# Designing a nanobody against the STAS domain-containing protein: interface and variants

The target is a bacterial STAS domain-containing protein; the binder is a nanobody. Residues are numbered sequentially along each chain.

Target sequence: MSFKLENHENAKVVTVTESIFFDAVQDFDSAVQQAEEAGAKTVIIDLAGVEMICSSAITTIVKHHMSLQKSGNKLVIAGCNESVMKIMQLLGLNKLMTFADDLPAALKL

Starting binder sequence: QVQLQESGGGLVQAGGSLRLSCAASGNISIIDMMGWYRQAPGKEREFVAAIGAFDKTQYADSVKGRFTISRDNAKNTVYLQMNSLKPEDTAVYYCASDSNGYWGQGTQVTVSS

Co-folded model of the target and the binder:
Amino acid sequence: MSFKLENHENAKVVTVTESIFFDAVQDFDSAVQQAEEAGAKTVIIDLAGVEMICSSAITTIVKHHMSLQKSGNKLVIAGCNESVMKIMQLLGLNKLMTFADDLPAALKL
Amino acid sequence: QVQLQESGGGLVQAGGSLRLSCAASGNISIIDMMGWYRQAPGKEREFVAAIGAFDKTQYADSVKGRFTISRDNAKNTVYLQMNSLKPEDTAVYYCASDSNGYWGQGTQVTVSS
Repeated sequence: MSFKLENHENAKVVTVTESIFFDAVQDFDSAVQQAEEAGAKTVIIDLAGVEMICSSAITTIVKHHMSLQKSGNKLVIAGCNESVMKIMQLLGLNKLMTFADDLPAALKL
Repeated sequence: QVQLQESGGGLVQAGGSLRLSCAASGNISIIDMMGWYRQAPGKEREFVAAIGAFDKTQYADSVKGRFTISRDNAKNTVYLQMNSLKPEDTAVYYCASDSNGYWGQGTQVTVSS
């Protein structure tokens, strides 16, 4: 299973253990949706295990960011490697969303 | 609507090589991921290789060191160079694209011992 949901005090963490390819995007979306529906004020997507991410998965992340923001809740993206962060910057998402260097840093937000 | 057309499959002896091509009818963004999957009779479709932004690549362990994915953005084409082929590589090979989740119709690769 490529996605784990874990509870931390005031956050729900979706841990991604391998690269997100197009055939996994629907399962990824469902995992983040479950974290959102659990009512957590902060949803953290931990990408530390992710070497590559497809653009459909990034679109999914943005969708959930917008949904959480409308509910007064927060999405944090943790652990992007250099190449994933370059994609996020190219798309201007570093200005839109909150990024943390790793999960411990994301949990302090 | 993006269409994907695979070509280059065929019958080859073990130890041989084939090069698959996948041409896309629409534009492919430099951040789009493209890849190859394969399906042998009676098995689930499995990941083979992907190429993404900045030409970053990832391979299934079973093909690492033998297969090379590459692309030509000017031709909207992705390639799979398959070397040191084994009978276990026999499958229909499908091209996949990030945009709209489209799959090609597949190209048969048969590796005889």

All structures and binding outcomes reported here were computed by a model, and none was measured in an experiment.

## CDR2 positions 54 to 58 and the CDR3 aspartate

**Round 1.** Introducing F54Y/D98N gave a predicted decline in binding, and the incumbent stayed as it was. In CDR2, binder F54 had packed against target K86, and Y54 did the same. In CDR3, the side chain of D98 had hydrogen-bonded to target S55 and S56. N98 still touched target F22 and C54 and kept its own backbone bond to S56, but those side-chain bonds were gone. Losing the negative charge may have loosened the hold on the two serines.

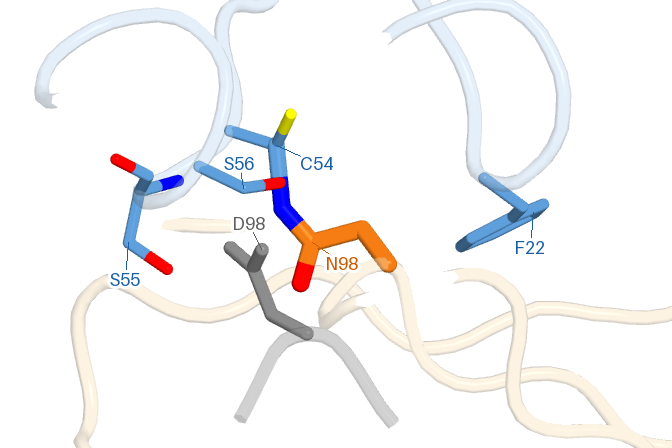
Close-up of D98N, with the old side chain gray, the new one orange, and target residues F22, C54, S55 and S56 blue. In every panel, a dashed line is a polar contact in that particular model; the discussion ignores those that don't recur across predictions.

**Round 2.** The binder was changed by K56Y/Q58L, and what followed for predicted binding was impairment; the incumbent was kept. CDR2 residue K56 had formed a salt bridge with target E51. Y56 turned instead to target S83 and K86, with a hydrogen bond to K86. Q58 had hydrogen-bonded to target S19, whereas L58 packed on I20, E51 and M52. The lost charge pairing with E51 is a likely cost, though the swaps were not tested apart.

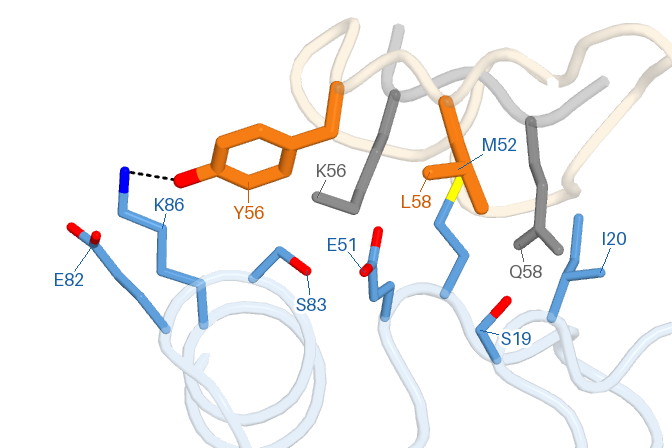
Close-up of K56Y and Q58L, with target residues S19, I20, E51, M52, E82, S83 and K86.

**Round 3.** Per the model, binding after F54L/D98E moved downward relative to the incumbent, which remained in place. L54 still packed on target K86. E98 kept its side-chain hydrogen bonds to target S55 and S56, but the bond from its own backbone to S56 disappeared. Nearby, framework residue Y37 let go of target D23. The longer acid may have fitted less well than aspartate, even with the charge preserved.

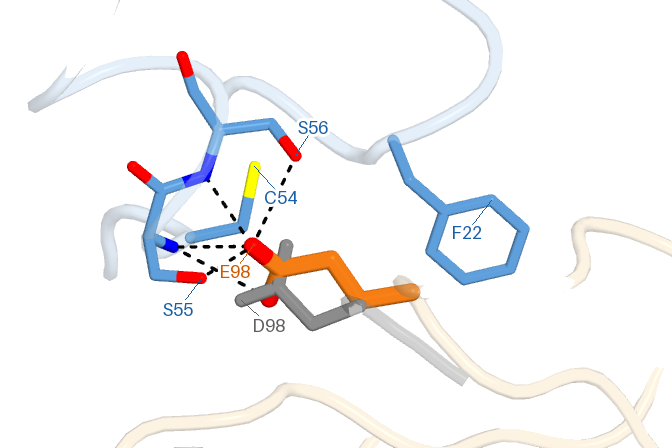
Close-up of D98E, with target residues F22, C54, S55 and S56.

## CDR1 position 33 and the loops around it

**Round 4.** With M33D/Q58K introduced, the predicted affinity of the binder for the target fell sharply, and the incumbent stood. M33, in CDR1, had packed among target F21, F22, M52, I53 and C54, while Q58 had bonded to S19. The model could not place the variant reliably, so its new contacts cannot be read. A charged side chain at 33 probably suited those largely nonpolar surroundings badly.

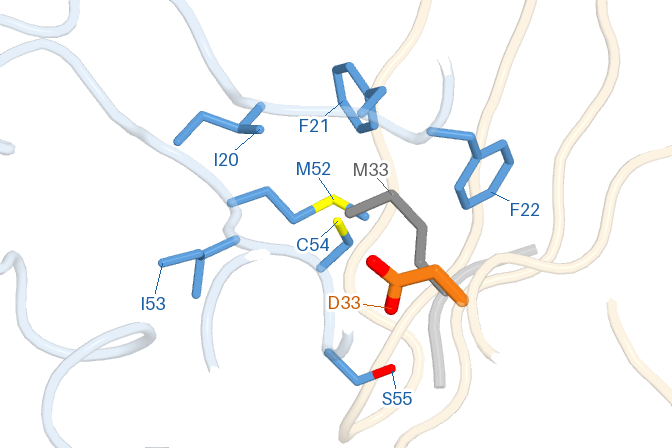
Close-up of M33D, with target residues I20, F21, F22, M52, I53, C54 and S55.

**Round 5.** The M33I/D98K change hurt predicted binding and was not carried forward. I33 held on to target F21, M52 and C54 but lost F22 and I53. K98 packed on F21 and paired backbone to backbone with F22, while the bonds from D98 to target S55 and S56 vanished. Reversing the charge at 98 plausibly accounts for some of the loss.

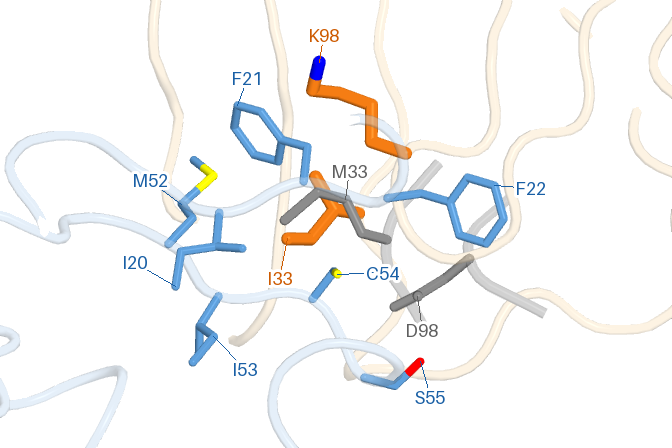
Close-up of M33I and D98K, with target residues I20, F21, F22, M52, I53, C54 and S55.

**Round 6.** Introducing A53E/S97T gave a predicted decline in binding, leaving the incumbent unchanged. CDR2 residue 53 rested on target I87 both before and after. CDR3 residue 97 only grazed target F22 in either form, and binder W103 gained contact with target D23. These contacts do not explain the decline; a charged group beside nonpolar I87 is one possible cost.

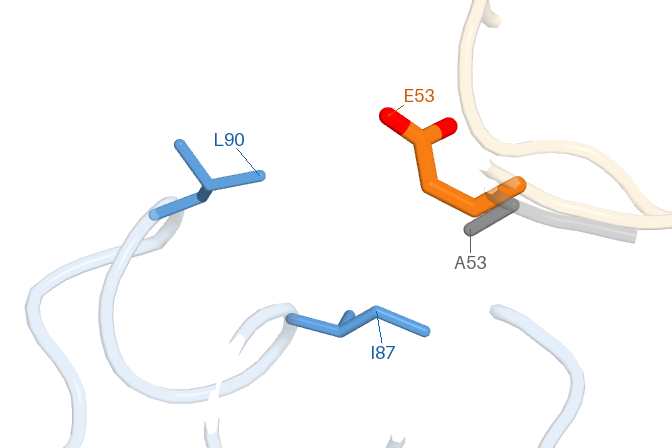
Close-up of A53E, with target residues I87 and L90.

**Round 7.** The binder was changed by I31L/M33D, and the predicted effect on binding was impairment; the incumbent held. In CDR1, I31 had packed on target L91, while L31 moved to L90 and its backbone bonded to S55. The side chain of D33 bonded to the backbone of target S55 but kept only F22 and C54 from the earlier packing. The K56 salt bridge with target E51 was also lost. The new polar bond probably did not repay the lost nonpolar contact.

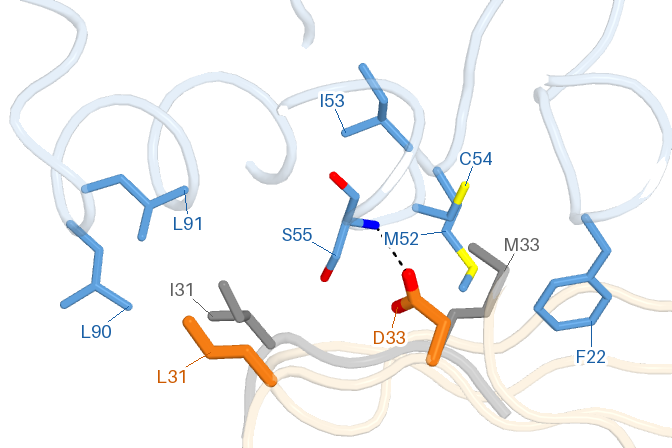
Close-up of M33D and I31L, with target residues F22, M52, I53, C54, S55, L90 and L91.

**Round 8.** Per the model, binding after M33V/Q58I moved neither up nor down relative to the incumbent, which was retained. V33 kept most of the methionine's packing, losing only target I53. I58 gave up the hydrogen bond to target S19 but packed on F21, E51 and M52. Y37 lost its contacts with D23. Added nonpolar packing at 58 may have offset the missing bond.

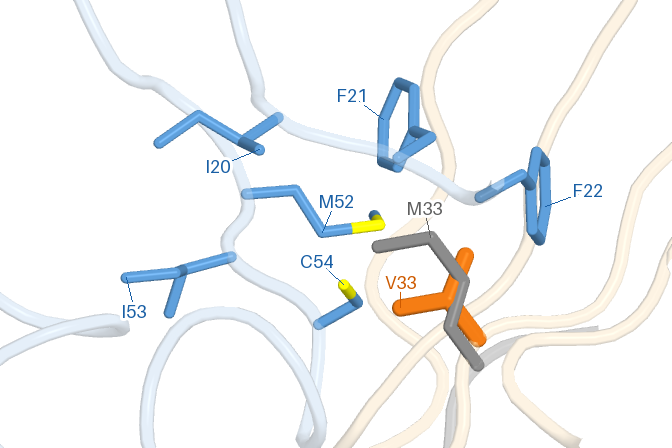
Close-up of M33V, with target residues I20, F21, F22, M52, I53 and C54.

## CDR2 from position 50 to 58, with its CDR1 and CDR3 neighbors

**Round 9.** With I51K/D98V introduced, the predicted affinity of the binder for the target fell by a large margin, so the incumbent carried on. I51, in CDR2, had merely brushed target M52, while D98 had bonded to S55 and S56. No dependable placement emerged for the variant, so neither new side chain can be assigned contacts. Valine cannot replace the aspartate's charge or side-chain hydrogen bonds, which may be part of the cost.

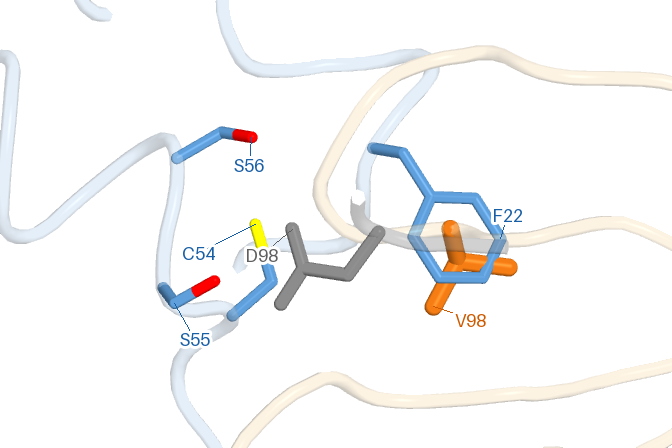
Close-up of D98V, the variant laid onto the earlier design's pose, with target residues F22, C54, S55 and S56.

**Round 10.** The G35L/A50I change hurt predicted binding badly, and the incumbent was untouched. G35, in CDR1, had skimmed target F22, and A50, in CDR2, had packed on F21. The model was unsure where the altered binder would sit. Both swaps added bulk at small residues, which may have left too little room.

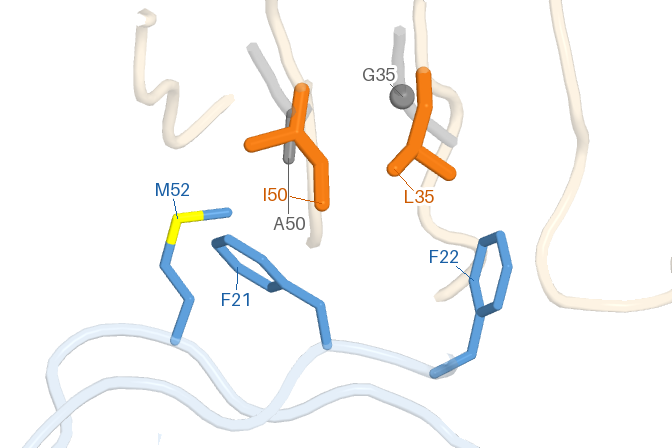
Close-up of A50I and G35L, with target residues F21, F22 and M52.

**Round 11.** Introducing A53S/F54H gave a predicted decline in binding, and neither swap was kept. S53 stayed against target I87, as A53 had. H54 made only marginal contact with target K86, where F54 had packed firmly. The smaller, more polar ring probably covered the lysine less well.

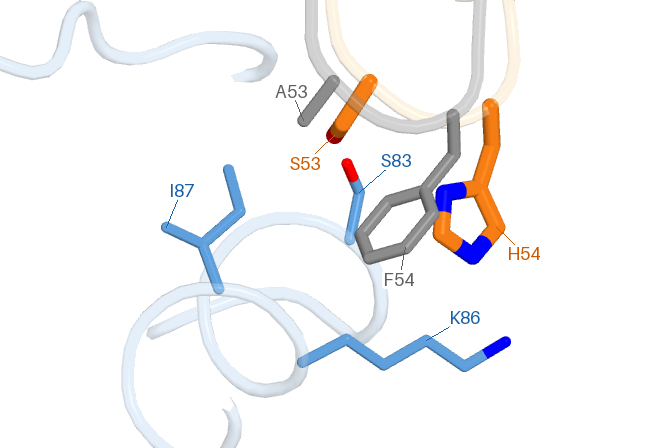
Close-up of F54H and A53S, with target residues S83, K86 and I87.

**Round 12.** The binder was changed by M33Y/Q58K, and what followed for predicted binding was impairment; the incumbent remained. Y33 retained target F21, F22 and C54, and its side chain bonded to the backbone of F22, but M52 and I53 were lost. K58 packed on S19 and F21 without the hydrogen bond Q58 had made to S19. The salt bridge between binder K56 and target E51 also broke, a probable contributor to the decline.

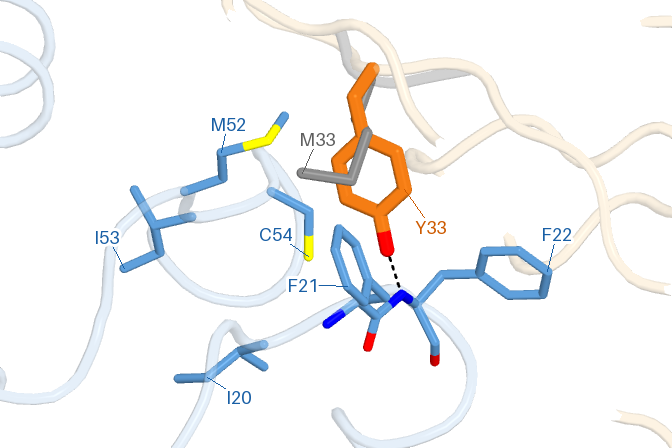
Close-up of M33Y, with target residues I20, F21, F22, M52, I53 and C54.

**Round 13.** Per the model, binding after G52I/T57K moved downward relative to the incumbent, which was kept. In CDR2, G52 had scarcely met target M52; I52 packed on both M52 and I87. K57, like T57, only skirted M52. Elsewhere, Y37 lost its packing on target D23 and A50 lost F21. Bulk in place of glycine may have disturbed these neighbors.

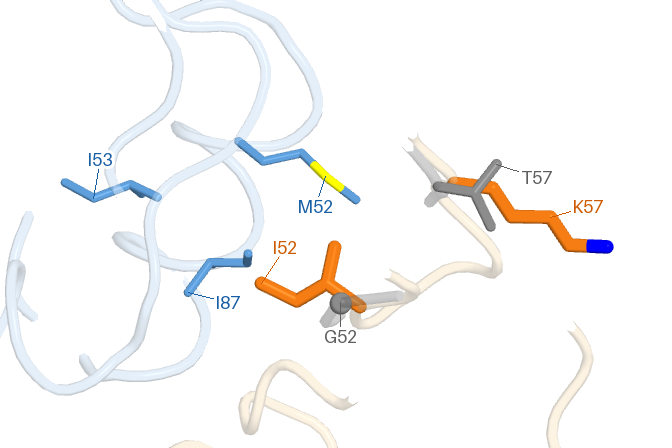
Close-up of G52I and T57K, with target residues M52, I53 and I87.

## CDR3 and its CDR1 neighbors

**Round 14.** With M33I/S97Y introduced, the predicted affinity of the binder for the target rose, and both swaps were carried forward. I33 packed on the same target residues as M33: F21, F22, M52, I53 and C54. Y97, like S97, just grazed F22. F47 and A50 gained contact with F22, and the D98 backbone paired with that residue's backbone. The contacts at the swapped positions do not explain the gain.

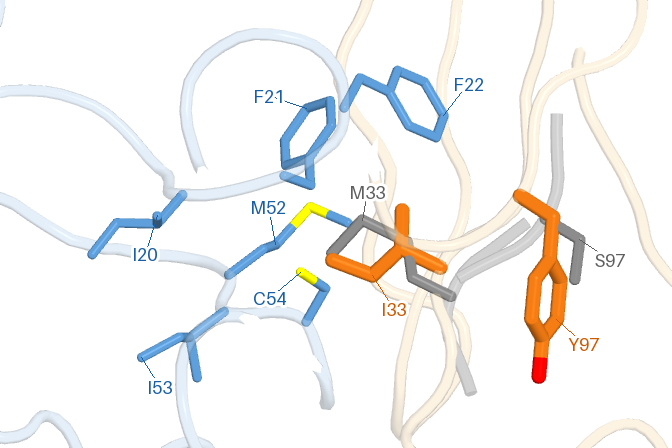
Close-up of M33I and S97Y, with target residues I20, F21, F22, M52, I53 and C54.

**Round 15.** The I30R/A96K change helped predicted binding, and both swaps joined the incumbent. Position 30, in CDR1, had no lasting target contact before or after. At 96, in CDR3, alanine had packed on target F22, while K96 formed a salt bridge with D23. The D98 side chain also bonded to the backbone of F22. Opposite charges meeting at D23 offer a plausible reason for the improvement.

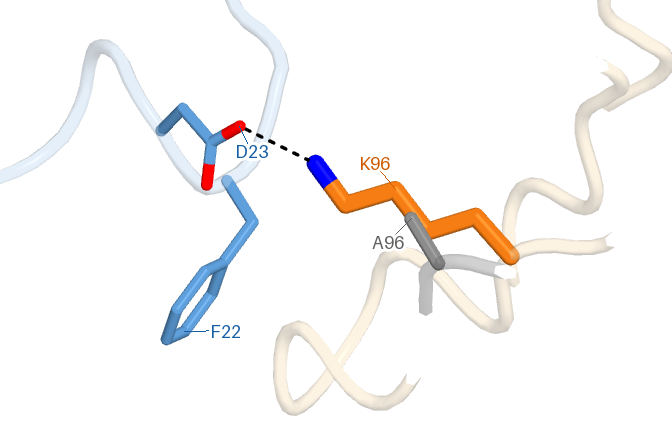
Close-up of A96K, with target residues F22 and D23.

**Round 16.** Introducing I31L/N100W gave a predicted decline in binding, so the incumbent from the previous round stayed. L31 packed on target L91 just as I31 had. N100, in CDR3, had touched F22 lightly, and W100 found no lasting target contact. The new salt bridge between K96 and target D23 was lost, which may have outweighed the regained hydrogen bond from D32 to S55.

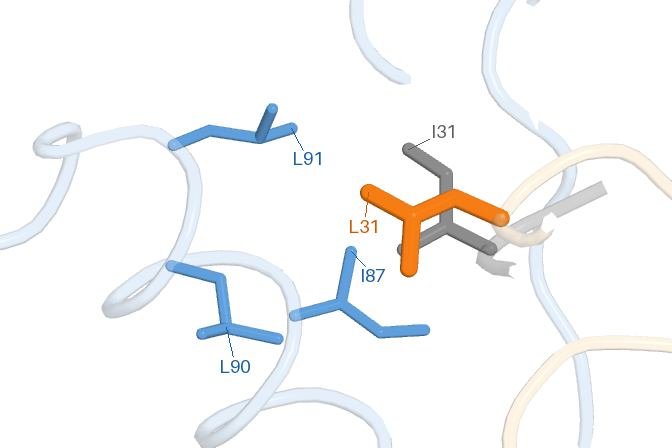
Close-up of I31L, with target residues I87, L90 and L91.

**Round 17.** The binder was changed by I51Q/N100W, and the predicted result was impairment; the incumbent survived. Q51 lost even the faint contact I51 had made with target M52. W100 packed on V25 and S56 and hydrogen-bonded to S56. Yet K96 again released D23, and Q58 released S19. Those lost polar links probably cost more than the tryptophan returned.

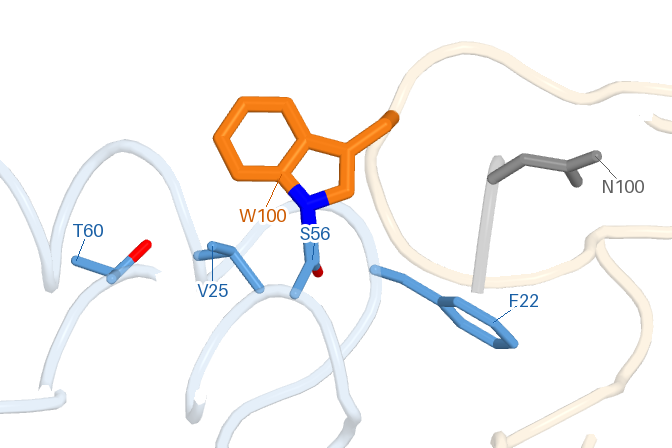
Close-up of N100W, with target residues F22, V25, S56 and T60.

**Round 18.** Per the model, binding after G35S/N100W moved upward relative to the incumbent, and both swaps were adopted. S35, like G35, had no steady target contact. W100 packed on target S55 and S56, and this time the K96 salt bridge with D23 persisted. D32 regained its hydrogen bond to S55. The broad aromatic surface may have helped by covering the serines without costing the charge pair.

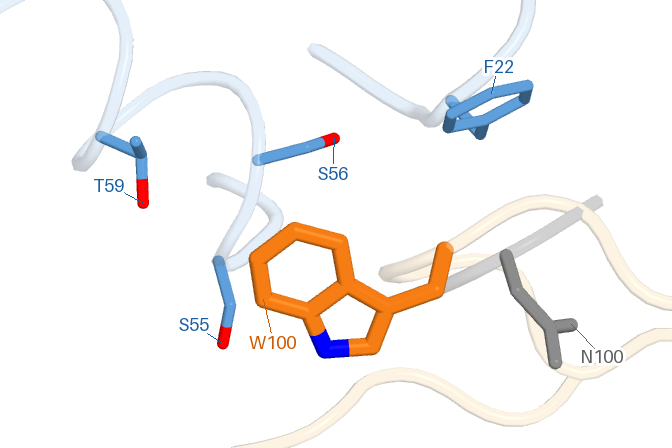
Close-up of N100W, with target residues F22, S55, S56 and T59.

**Round 19.** With K56R/D98F introduced, the predicted affinity of the binder for the target fell steeply, and the incumbent was not replaced. The binder settled in a different pose. R56 left target E51 for L90 and G92, close to the like-charged K95. F98 packed on C54, S55, I58 and I87, with none of the aspartate's bonds to F22. Trading an acid for a large nonpolar ring may have favored the altered placement.

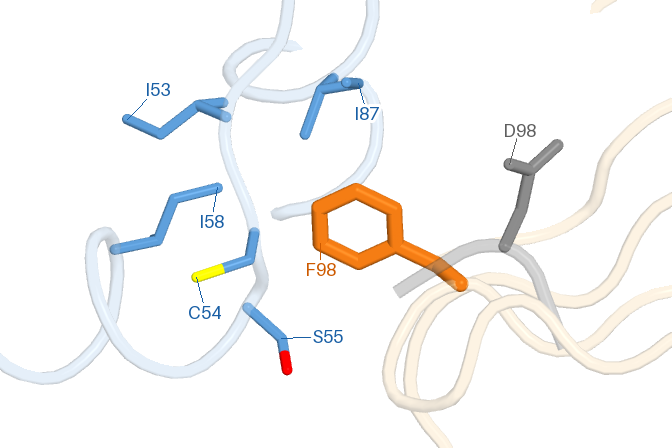
Close-up of D98F, the old binder laid onto the new pose, with target residues I53, C54, S55, I58 and I87.

The overall best was therefore the round 18 design, carrying I30R, M33I, G35S, A96K, S97Y and N100W. Its predicted binding was far better than the starting binder's.

Final binder sequence: QVQLQESGGGLVQAGGSLRLSCAASGNISRIDIMSWYRQAPGKEREFVAAIGAFDKTQYADSVKGRFTISRDNAKNTVYLQMNSLKPEDTAVYYCKYDSWGYWGQGTQVTVSS

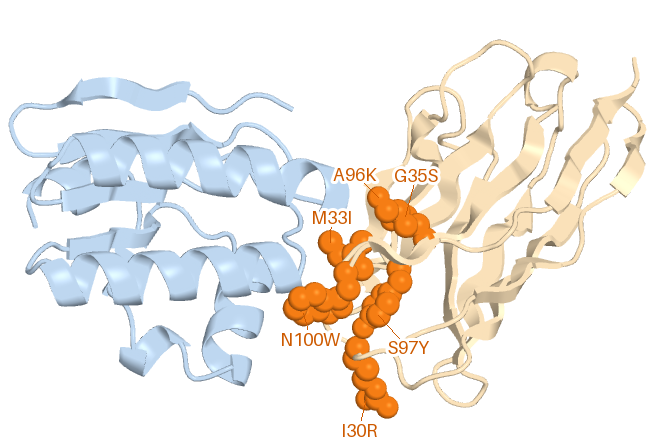
The whole final complex, with the target pale blue, the binder pale orange, and the side chains that differ from the start shown as orange spheres.

## What this target wants from a binder

The predictions favor a binder that matches charge at the edges of the site and keeps a compact nonpolar residue at its center. Lysine at 96 suits target D23, and lysine at 56 suits E51. Tyrosine or arginine at 56 came with losses, though always beside another swap.

Aspartate is the favored residue at 98. Asparagine, glutamate, lysine, valine and phenylalanine all appeared in weaker designs, each with a partner swap. In the final model, D98 bonds to F22, while neighboring S99 bonds to S55 and S56.

Position 33 favors a medium-sized nonpolar side chain facing F21, M52, I53 and C54. Isoleucine was in the winning line, and valine was tolerated alongside Q58I. Aspartate is best avoided, having appeared in two losing pairs.

At 53 and 54, the original alanine and phenylalanine are favored near I87 and K86; no replacement tried there came with a gain. Keeping I31 against L91 is also the safer choice. Q58 can bond to S19, but isoleucine there was neutral in combination, so glutamine is not clearly essential.

Tryptophan at 100 is conditional: it accompanied a gain only when it covered S55 and S56 while K96 held D23. Large residues at 35 and 50, and polar or charged ones at 51, are best avoided, although serine at 35 was accepted. The contributions of I30R, G35S and S97Y remain unresolved, since none made firm target contact or was tested alone.